# Antibody variants against Chlamydia HPr

A helical lysine stood out at this site on the Chlamydia phosphocarrier protein HPr. The starting antibody Fv held it with hydrogen bonds from the light-chain backbone and laid an aromatic ring against it, while the heavy chain reached toward glutamate-rich loops.

Target sequence: MSGGNDSVLHRPVEAPLMEDGELSAVFTIRNSSGIHVRPAGTIVKLFEGEECEATLTYLGKTVNARSVMSILMLGASYNGEVAVHIKGPSASRVMQKLSEVFNSGFGEL

Starting Fv: VH: QVQLVQSGAEVKKPGASVKVSCKASGYTFTSYQIHWVRQAPGQGLEWMGYIRPKSGFIKYNEKFKGKATMTSDTSASTAYMELSSLRSDDTAVYYCARYGPGSFSSLGYWGQGTTVTVSS VL: DIVMTQSPSTLSASVGDRVTITCKASQSIFTFLAWYQQKPGKAPKLLISDAFTLQSGVPSRFSGSGSGTEFTLTISSLQPDDFATYFCQQGFLSPLTFGQGTKLEIK

In silico complex, binder last:
Amino acid sequence: MSGGNDSVLHRPVEAPLMEDGELSAVFTIRNSSGIHVRPAGTIVKLFEGEECEATLTYLGKTVNARSVMSILMLGASYNGEVAVHIKGPSASRVMQKLSEVFNSGFGEL
Amino acid sequence: QVQLVQSGAEVKKPGASVKVSCKASGYTFTSYQIHWVRQAPGQGLEWMGYIRPKSGFIKYNEKFKGKATMTSDTSASTAYMELSSLRSDDTAVYYCARYGPGSFSSLGYWGQGTTVTVSS
Amino acid sequence: DIVMTQSPSTLSASVGDRVTITCKASQSIFTFLAWYQQKPGKAPKLLISDAFTLQSGVPSRFSGSGSGTEFTLTISSLQPDDFATYFCQQGFLSPLTFGQGTKLEIK
């Protein structure tokens, strides 16, 4: 039984979008293949055209969330934990989408 | 009670411009994006983009860059969309909208729409 | 851009019928799909957000299902008030995009 993000998603209260938001979250990798090219591409697509800075951290190594190659170099694997840090006006919107994407194992469960 | 109330219908000649207003009430105006959606007669819905009233940041659908200009007036809790160099195919109903509760992906609050008719 | 394709384009049905409307996305949108109802001369009304979440004040005969690229809106027992045009919309990536609509007509 996975912990963390596999519980019923908490329905957000009507809250303002943060113009200069800074959010961090830790996600468990739930798909057996880990963060290969397809999950890395999905993450990069979520940030395309978004007004924010974003990084991923795995086992102490931090990379730019906008680069497929950098994400692949993390070597992030099944059951590993990836920390995501997002700064900027899109932070809440992108974090909500990332939570869903990670919880679904990038559609590879 | 979140409300978005739009300005009245407009009839324009080709080449003119029009500015549609969307007055928000029932929430903190600067806390939410205002989205614009158009619907040509008998057609589906097209997302045009959004403005963040607090910062003035705008995300345009590329299709409408150069046609539409979005602005807002935070002291009046009002968003505006100006359409320039009007052509007959700009005839449509234009809606403003805002995300509904619990969602950053769905438009839960809509203005009543503003009909813009472009005819010679 | 993510293309949303609805089927059927027009659906004729009687009061009391069970109907389904489908929506296909050109790529995975996970569960970031909304359903709207629109009556002539009116703004769209949000029925369902996030593929499954029924909006406040929407009758329970409406339900949504699906994830990834295929989604379904079901009306379990049509009422006279349900004859309208229905749109799906993806909210996963900009630009937000809508299906072309399904007109539900009285038979």

All structures and binding effects here were computed, not measured, and may be mistaken. Numbering runs sequentially along each chain. Residues marked heavy or light belong to the antibody, and all others to HPr. Each mutant was compared with the reference, the best design up to that point.

## 1. Heavy F104S

Heavy Phe104 in CDR-H3 lay against Leu17, Ser92, Arg93 and Gln96. The binder bearing F104S was predicted to perform like the reference, and the edit was not kept. Serine still touched Arg93 and hydrogen-bonded to Gln96, while heavy Arg52 gained bonds to Glu51 and Ser90. These polar contacts may have offset the lost ring.

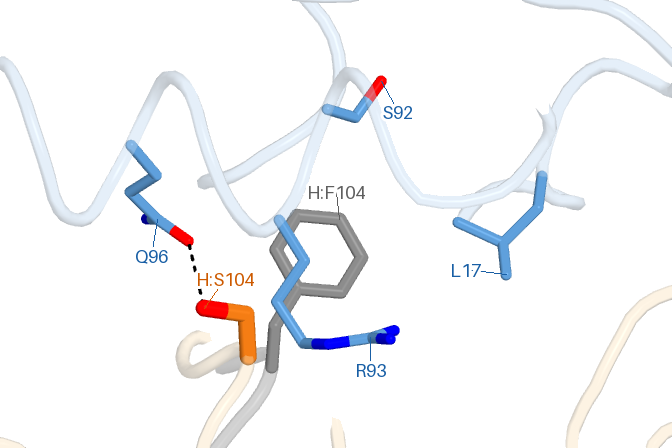
Heavy F104S, with the old side chain gray, the new one orange, and target Leu17, Ser92, Arg93 and Gln96 blue. Throughout, dashed lines are the polar contacts of just the one model drawn; the description keeps to bonds found in a majority of the models.

## 2. Heavy P101Q

Heavy Pro101 in CDR-H3 rested on Glu14. With P101Q, predicted binding deteriorated sharply, and the reference stood. No reliable pose emerged. Proline restricts the backbone, so it may have held the loop in a shape that glutamine could not maintain.

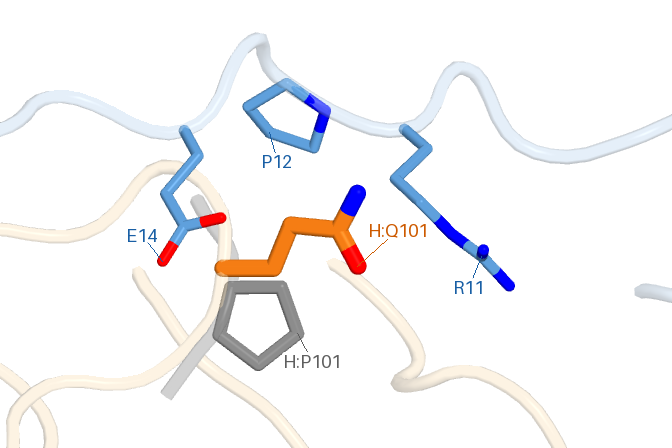
Heavy P101Q beside target Arg11, Pro12 and Glu14.

## 3. Light T53V + light L93I

Light Thr53 in CDR-L2 had no consistent partner, while light Leu93 in CDR-L3 leaned on helical Lys45 and Leu46. In the prediction, the pair seemed to hurt binding badly and was dropped. The pose was uncertain. Isoleucine branches closer to the backbone and may have fitted the helix poorly, but neither edit was tested alone.

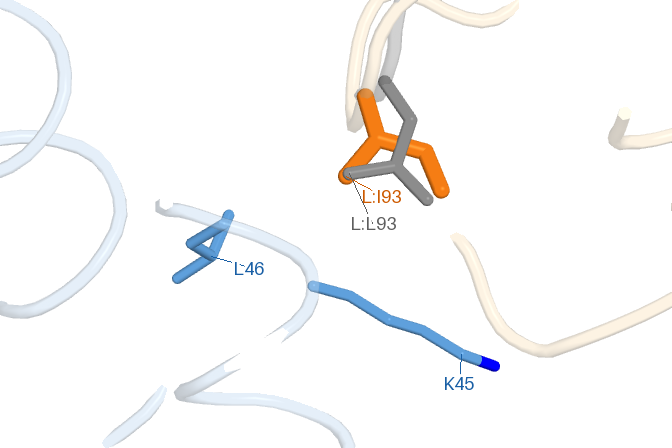
Light L93I beside target Lys45 and Leu46.

## 4. Heavy F57N + light F30W

Heavy Phe57 in CDR-H2 touched Glu51, and light Phe30 in CDR-L1 sat against Thr42, Val101 and Phe106. The predicted call was greatly reduced binding, so neither edit was kept. The mutant could not be placed reliably. Lost packing at heavy 57, crowding by the larger tryptophan, or both could have been responsible.

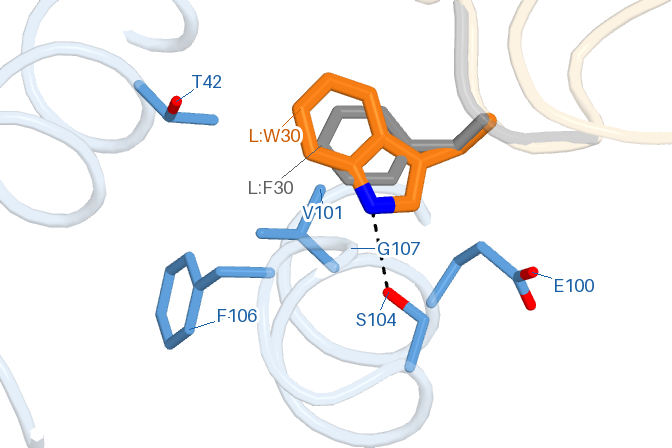
Light F30W among target Thr42, Glu100, Val101 and Phe106.

## 5. Heavy P101Y + light L93E

These edits replaced the proline on Glu14 and the leucine on Lys45 and Leu46. Together they were a large predicted loss for binding and were discarded. No dependable structure resulted. Tyrosine may have disturbed CDR-H3, and glutamate, despite the nearby lysine, may have been a poor partner for nonpolar Leu46.

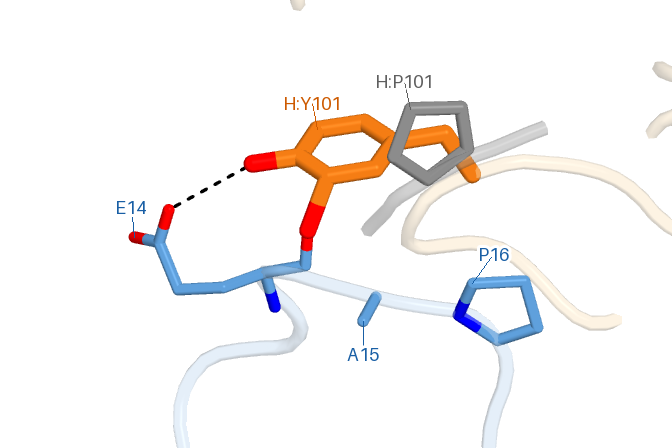
Heavy P101Y beside target Glu14, Ala15 and Pro16.

## 6. Heavy F57M + light F30I

Aliphatic side chains replaced the heavy-chain ring on Glu51 and the light-chain ring on Thr42, Val101 and Phe106. This binder was predicted to underperform the reference by far and was set aside. Its pose was unresolved, but the result suggested that hydrophobicity alone could not substitute for a ring at one or both positions.

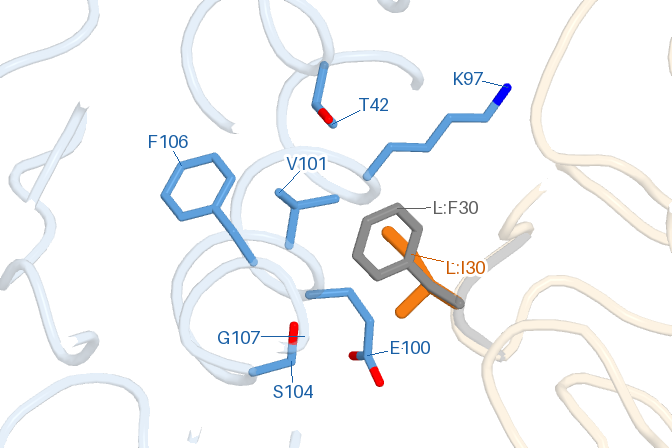
Light F30I, overlaid on the reference pose, with target Thr42, Val101 and Phe106.

## 7. Heavy T30N + light F92Q

Heavy Thr30 in CDR-H1 made no lasting contact. Light Phe92 in CDR-L3 covered Leu46 and Val101, and its backbone hydrogen-bonded to Lys97. Modelled binding deteriorated steeply, leaving the reference in place. There was no trustworthy pose. A polar amide on that hydrophobic patch was the likelier cause, though the edits were not separated.

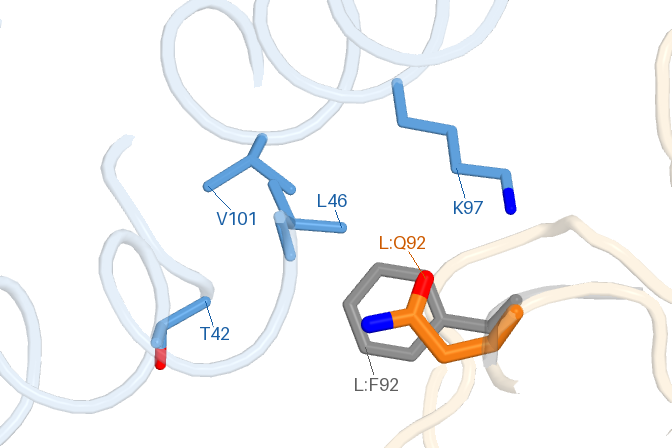
Light F92Q, overlaid on the reference pose, with target Thr42, Leu46, Lys97 and Val101.

## 8. Heavy Y32W + heavy Y109R

Heavy Tyr32 in CDR-H1 hydrogen-bonded to the Ala15 backbone, and heavy Tyr109 in CDR-H3 grazed Glu14. The pair seemed to hurt predicted binding and was not retained. Tryptophan lacks tyrosine's hydroxyl, but without a settled pose the cause remained open.

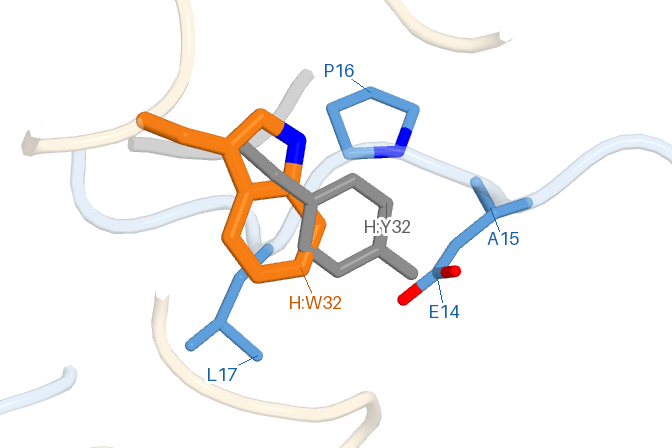
Heavy Y32W beside target Glu14, Ala15, Pro16 and Leu17.

## 9. Light S94Y

Light Ser94 in CDR-L3 had no stable contact with HPr. The predicted call was enhanced binding, and this mutant became the reference. Tyrosine lay against Gly49, as did heavy Phe57. Heavy Tyr50 hydrogen-bonded to that glycine's backbone, and heavy Arg52 gained a salt bridge to Glu51. Glycine leaves the backbone accessible to a flat ring, and the closer fit around this loop probably outweighed the contacts lost by heavy Phe104 with Leu17 and light Phe30 with Thr42.

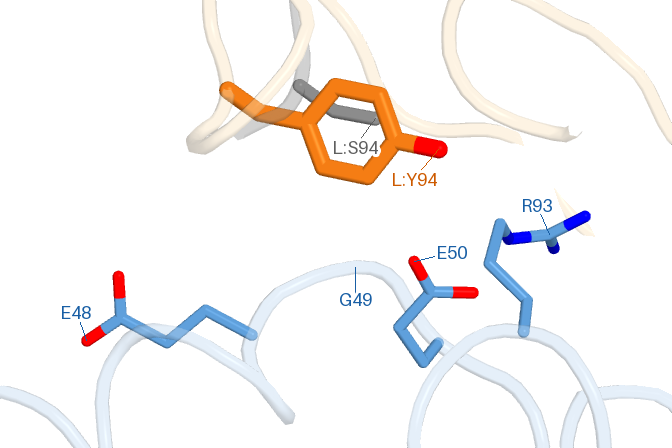
Light S94Y beside target Glu48, Gly49, Glu50 and Arg93.

## 10. Heavy K54Q + heavy F57N

In CDR-H2, heavy Lys54 touched Glu19, and heavy Phe57 covered Gly49 and Glu51. The binder bearing both edits fell far below the reference in predicted binding and was dropped. Its placement was uncertain. Removing a positive charge and a broad ring may have loosened the hold on these acidic loops.

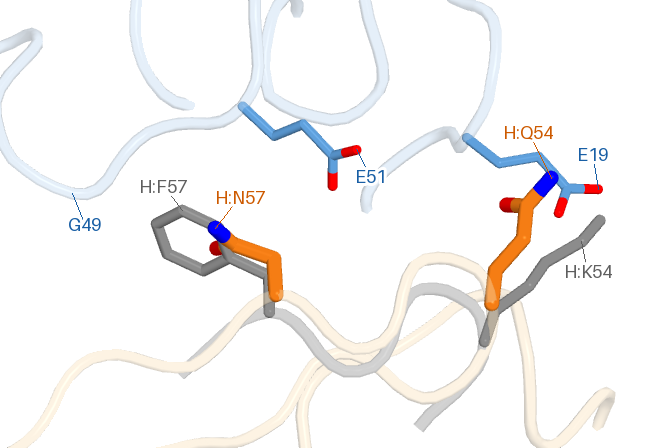
Heavy K54Q + heavy F57N with target Glu19, Gly49 and Glu51.

## 11. Heavy S103D + light Y94L

Heavy Ser103 in CDR-H3 brushed Val13, and light Tyr94 rested on Gly49. Computed binding deteriorated greatly, so the reference stayed. Leucine scarcely reached Gly49, aspartate found no regular partner, and heavy Phe104 traded Ala15 for Leu17. Either the missing ring or added negative charge near an acidic loop could have contributed.

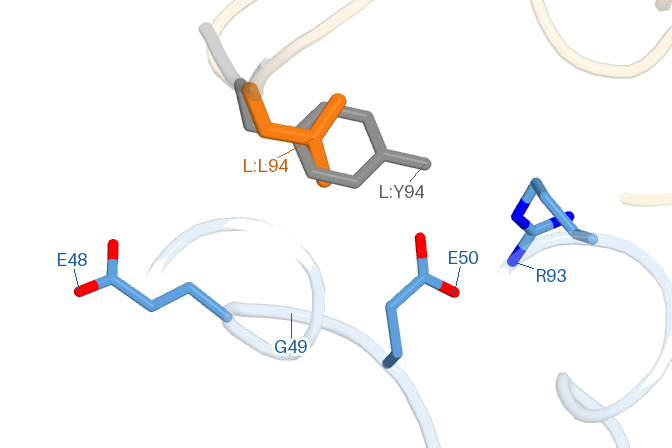
Light Y94L beside target Glu48, Gly49, Glu50 and Arg93.

## 12. Heavy G102S + light Y94N

Heavy Gly102 in CDR-H3 skimmed Pro12, Val13 and Glu14, while light Tyr94 covered Gly49. The edits appeared to hurt modelled binding and were not kept. The pose shifted, with serine only grazing Glu14, Leu17 and Gln96, and asparagine brushing Glu50. CDR-H1 gained contacts with Leu17 and Glu19, but heavy Lys54, heavy Phe104 and light Phe30 each lost packing. Removing the ring may again have mattered, although the shift obscured the cause.

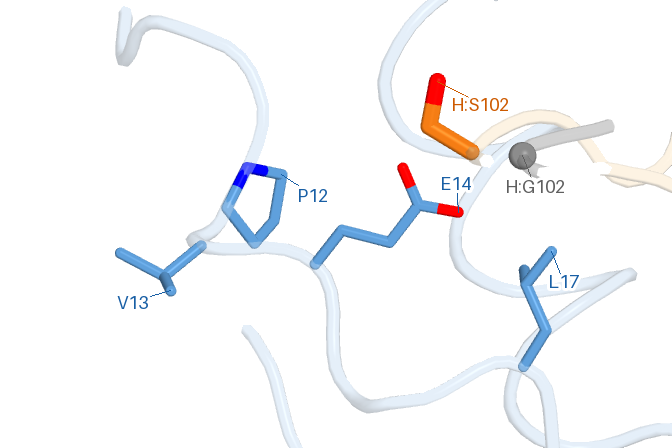
Heavy G102S beside target Pro12, Val13, Glu14 and Leu17.

## 13. Heavy R52Y + heavy G102N

Heavy Arg52 in CDR-H2 touched Leu17 and Pro89 and formed salt bridges with Glu19 and Glu51. Heavy Gly102 lightly met Pro12 through Glu14. The pair was a predicted gain for binding and joined light S94Y in the reference. Tyrosine rested on Pro89, asparagine hydrogen-bonded to the Ala15 backbone, and light Tyr94 gained Glu50. Ring packing and the new hydrogen bond may together have repaid the lost salt bridges, but neither edit could be credited alone.

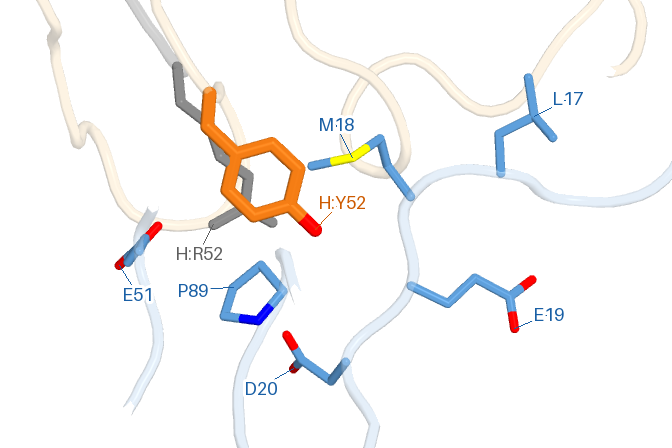
Heavy R52Y among target Leu17, Glu19, Glu51 and Pro89.

## 14. Heavy Q33Y + heavy S103V

Heavy Gln33 in CDR-H1 just reached Arg93, and heavy Ser103 had no persistent contact. This binder was predicted to underperform the reference severely and was discarded. Tyrosine packed against Leu17 and Arg93 and hydrogen-bonded to Ser90, valine stayed unengaged, and light Phe92 lost Thr42. The contacts did not explain so large a drop.

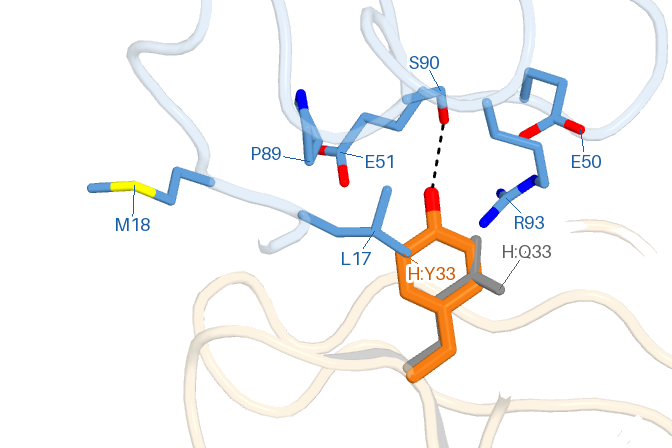
Heavy Q33Y among target Leu17, Pro89, Ser90 and Arg93.

## 15. Heavy F57N + heavy R98N

Heavy Phe57 lay over Gly49 and Glu51, and heavy Arg98 in CDR-H3 formed a salt bridge with Glu14. Predicted binding deteriorated sharply, and the reference was retained. Heavy Asn57 hardly met Glu51, heavy Asn98 had no steady partner, and light Phe30 exchanged Ser104 for Thr42. Losing both ring packing and a charge pair plausibly accounted for the result.

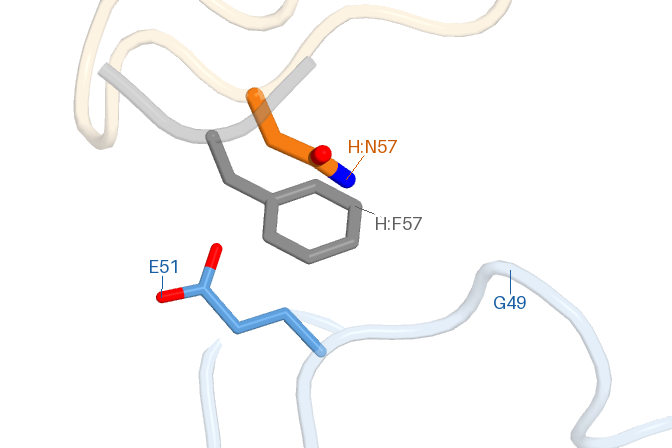
Heavy F57N beside target Gly49 and Glu51.

## 16. Heavy Y32E + light Y94F

Heavy Tyr32 now rested on Pro16 and Leu17. Light Tyr94 covered Gly49 and Glu50 and hydrogen-bonded to Arg93. The pair seemed not to matter for predicted binding and was not adopted. Phenylalanine preserved the packing, suggesting that the ring mattered more than its hydroxyl. Glutamate kept Leu17 and formed a salt bridge with Arg11, perhaps balancing the one lost between heavy Arg98 and Glu14.

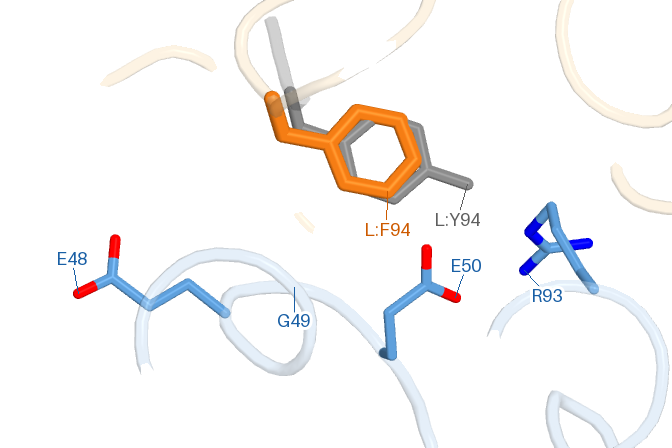
Light Y94F beside target Glu48, Gly49, Glu50 and Arg93.

## 17. Heavy F104S + light F32Y

Heavy Phe104 touched Leu17, Ser92 and Arg93, and light Phe32 in CDR-L1 lay along Lys97 and Glu100. The predicted call was enhanced binding, and both edits were kept. Tyrosine retained the packing and added a hydrogen bond to Glu100, while serine made a backbone hydrogen bond with Arg93. Among other adjustments, heavy Lys59 gained a salt bridge to Glu48, and light Phe30 traded Phe106 for Glu100. Because heavy F104S alone had been neutral, light F32Y was the likelier contributor, though that comparison used an earlier reference.

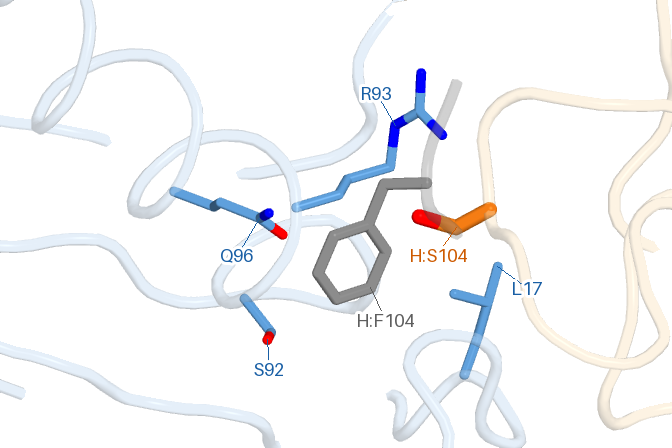
Heavy F104S beside target Leu17, Ser92, Arg93 and Gln96.

## The overall best and what the site favored

Mutant 17 ranked highest, with predicted binding far better than the start and a confidently modelled interface. It carried heavy R52Y + G102N + F104S and light F32Y + S94Y.

Final Fv: VH: QVQLVQSGAEVKKPGASVKVSCKASGYTFTSYQIHWVRQAPGQGLEWMGYIYPKSGFIKYNEKFKGKATMTSDTSASTAYMELSSLRSDDTAVYYCARYGPNSSSSLGYWGQGTTVTVSS VL: DIVMTQSPSTLSASVGDRVTITCKASQSIFTYLAWYQQKPGKAPKLLISDAFTLQSGVPSRFSGSGSGTEFTLTISSLQPDDFATYFCQQGFLYPLTFGQGTKLEIK

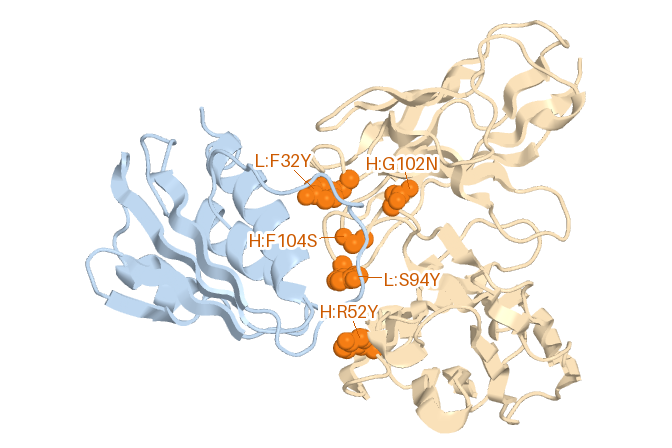
The final complex, with HPr pale blue, the Fv pale orange and side chains that differ from the start as orange spheres.

On the helices, the predictions favored light Gly91 and Phe92 offering backbone hydrogen bonds to Lys97, with light Tyr32 packing alongside and bonding to Glu100. Phenyl rings at light 30 and 92 and leucine at light 93 covered the hydrophobic surface around Leu46 and Val101.

On the loops, they favored aromatic rings despite the many acids: light 94 and heavy 57 over Gly49, and heavy Tyr52 on Leu17 and Pro89, introduced together with heavy Asn102. Basic side chains complemented these, with heavy Arg98 at Glu14, heavy Lys54 at Glu19 and heavy Lys59 at Glu48. Heavy 104 needed no ring.

The predictions argued most directly against replacing heavy Pro101. With less certainty, since the edits came in pairs, they also disfavored nonaromatic residues at heavy 57 and light 92 or 94, reshaping light Phe30 or Leu93, and aspartate or valine at heavy 103.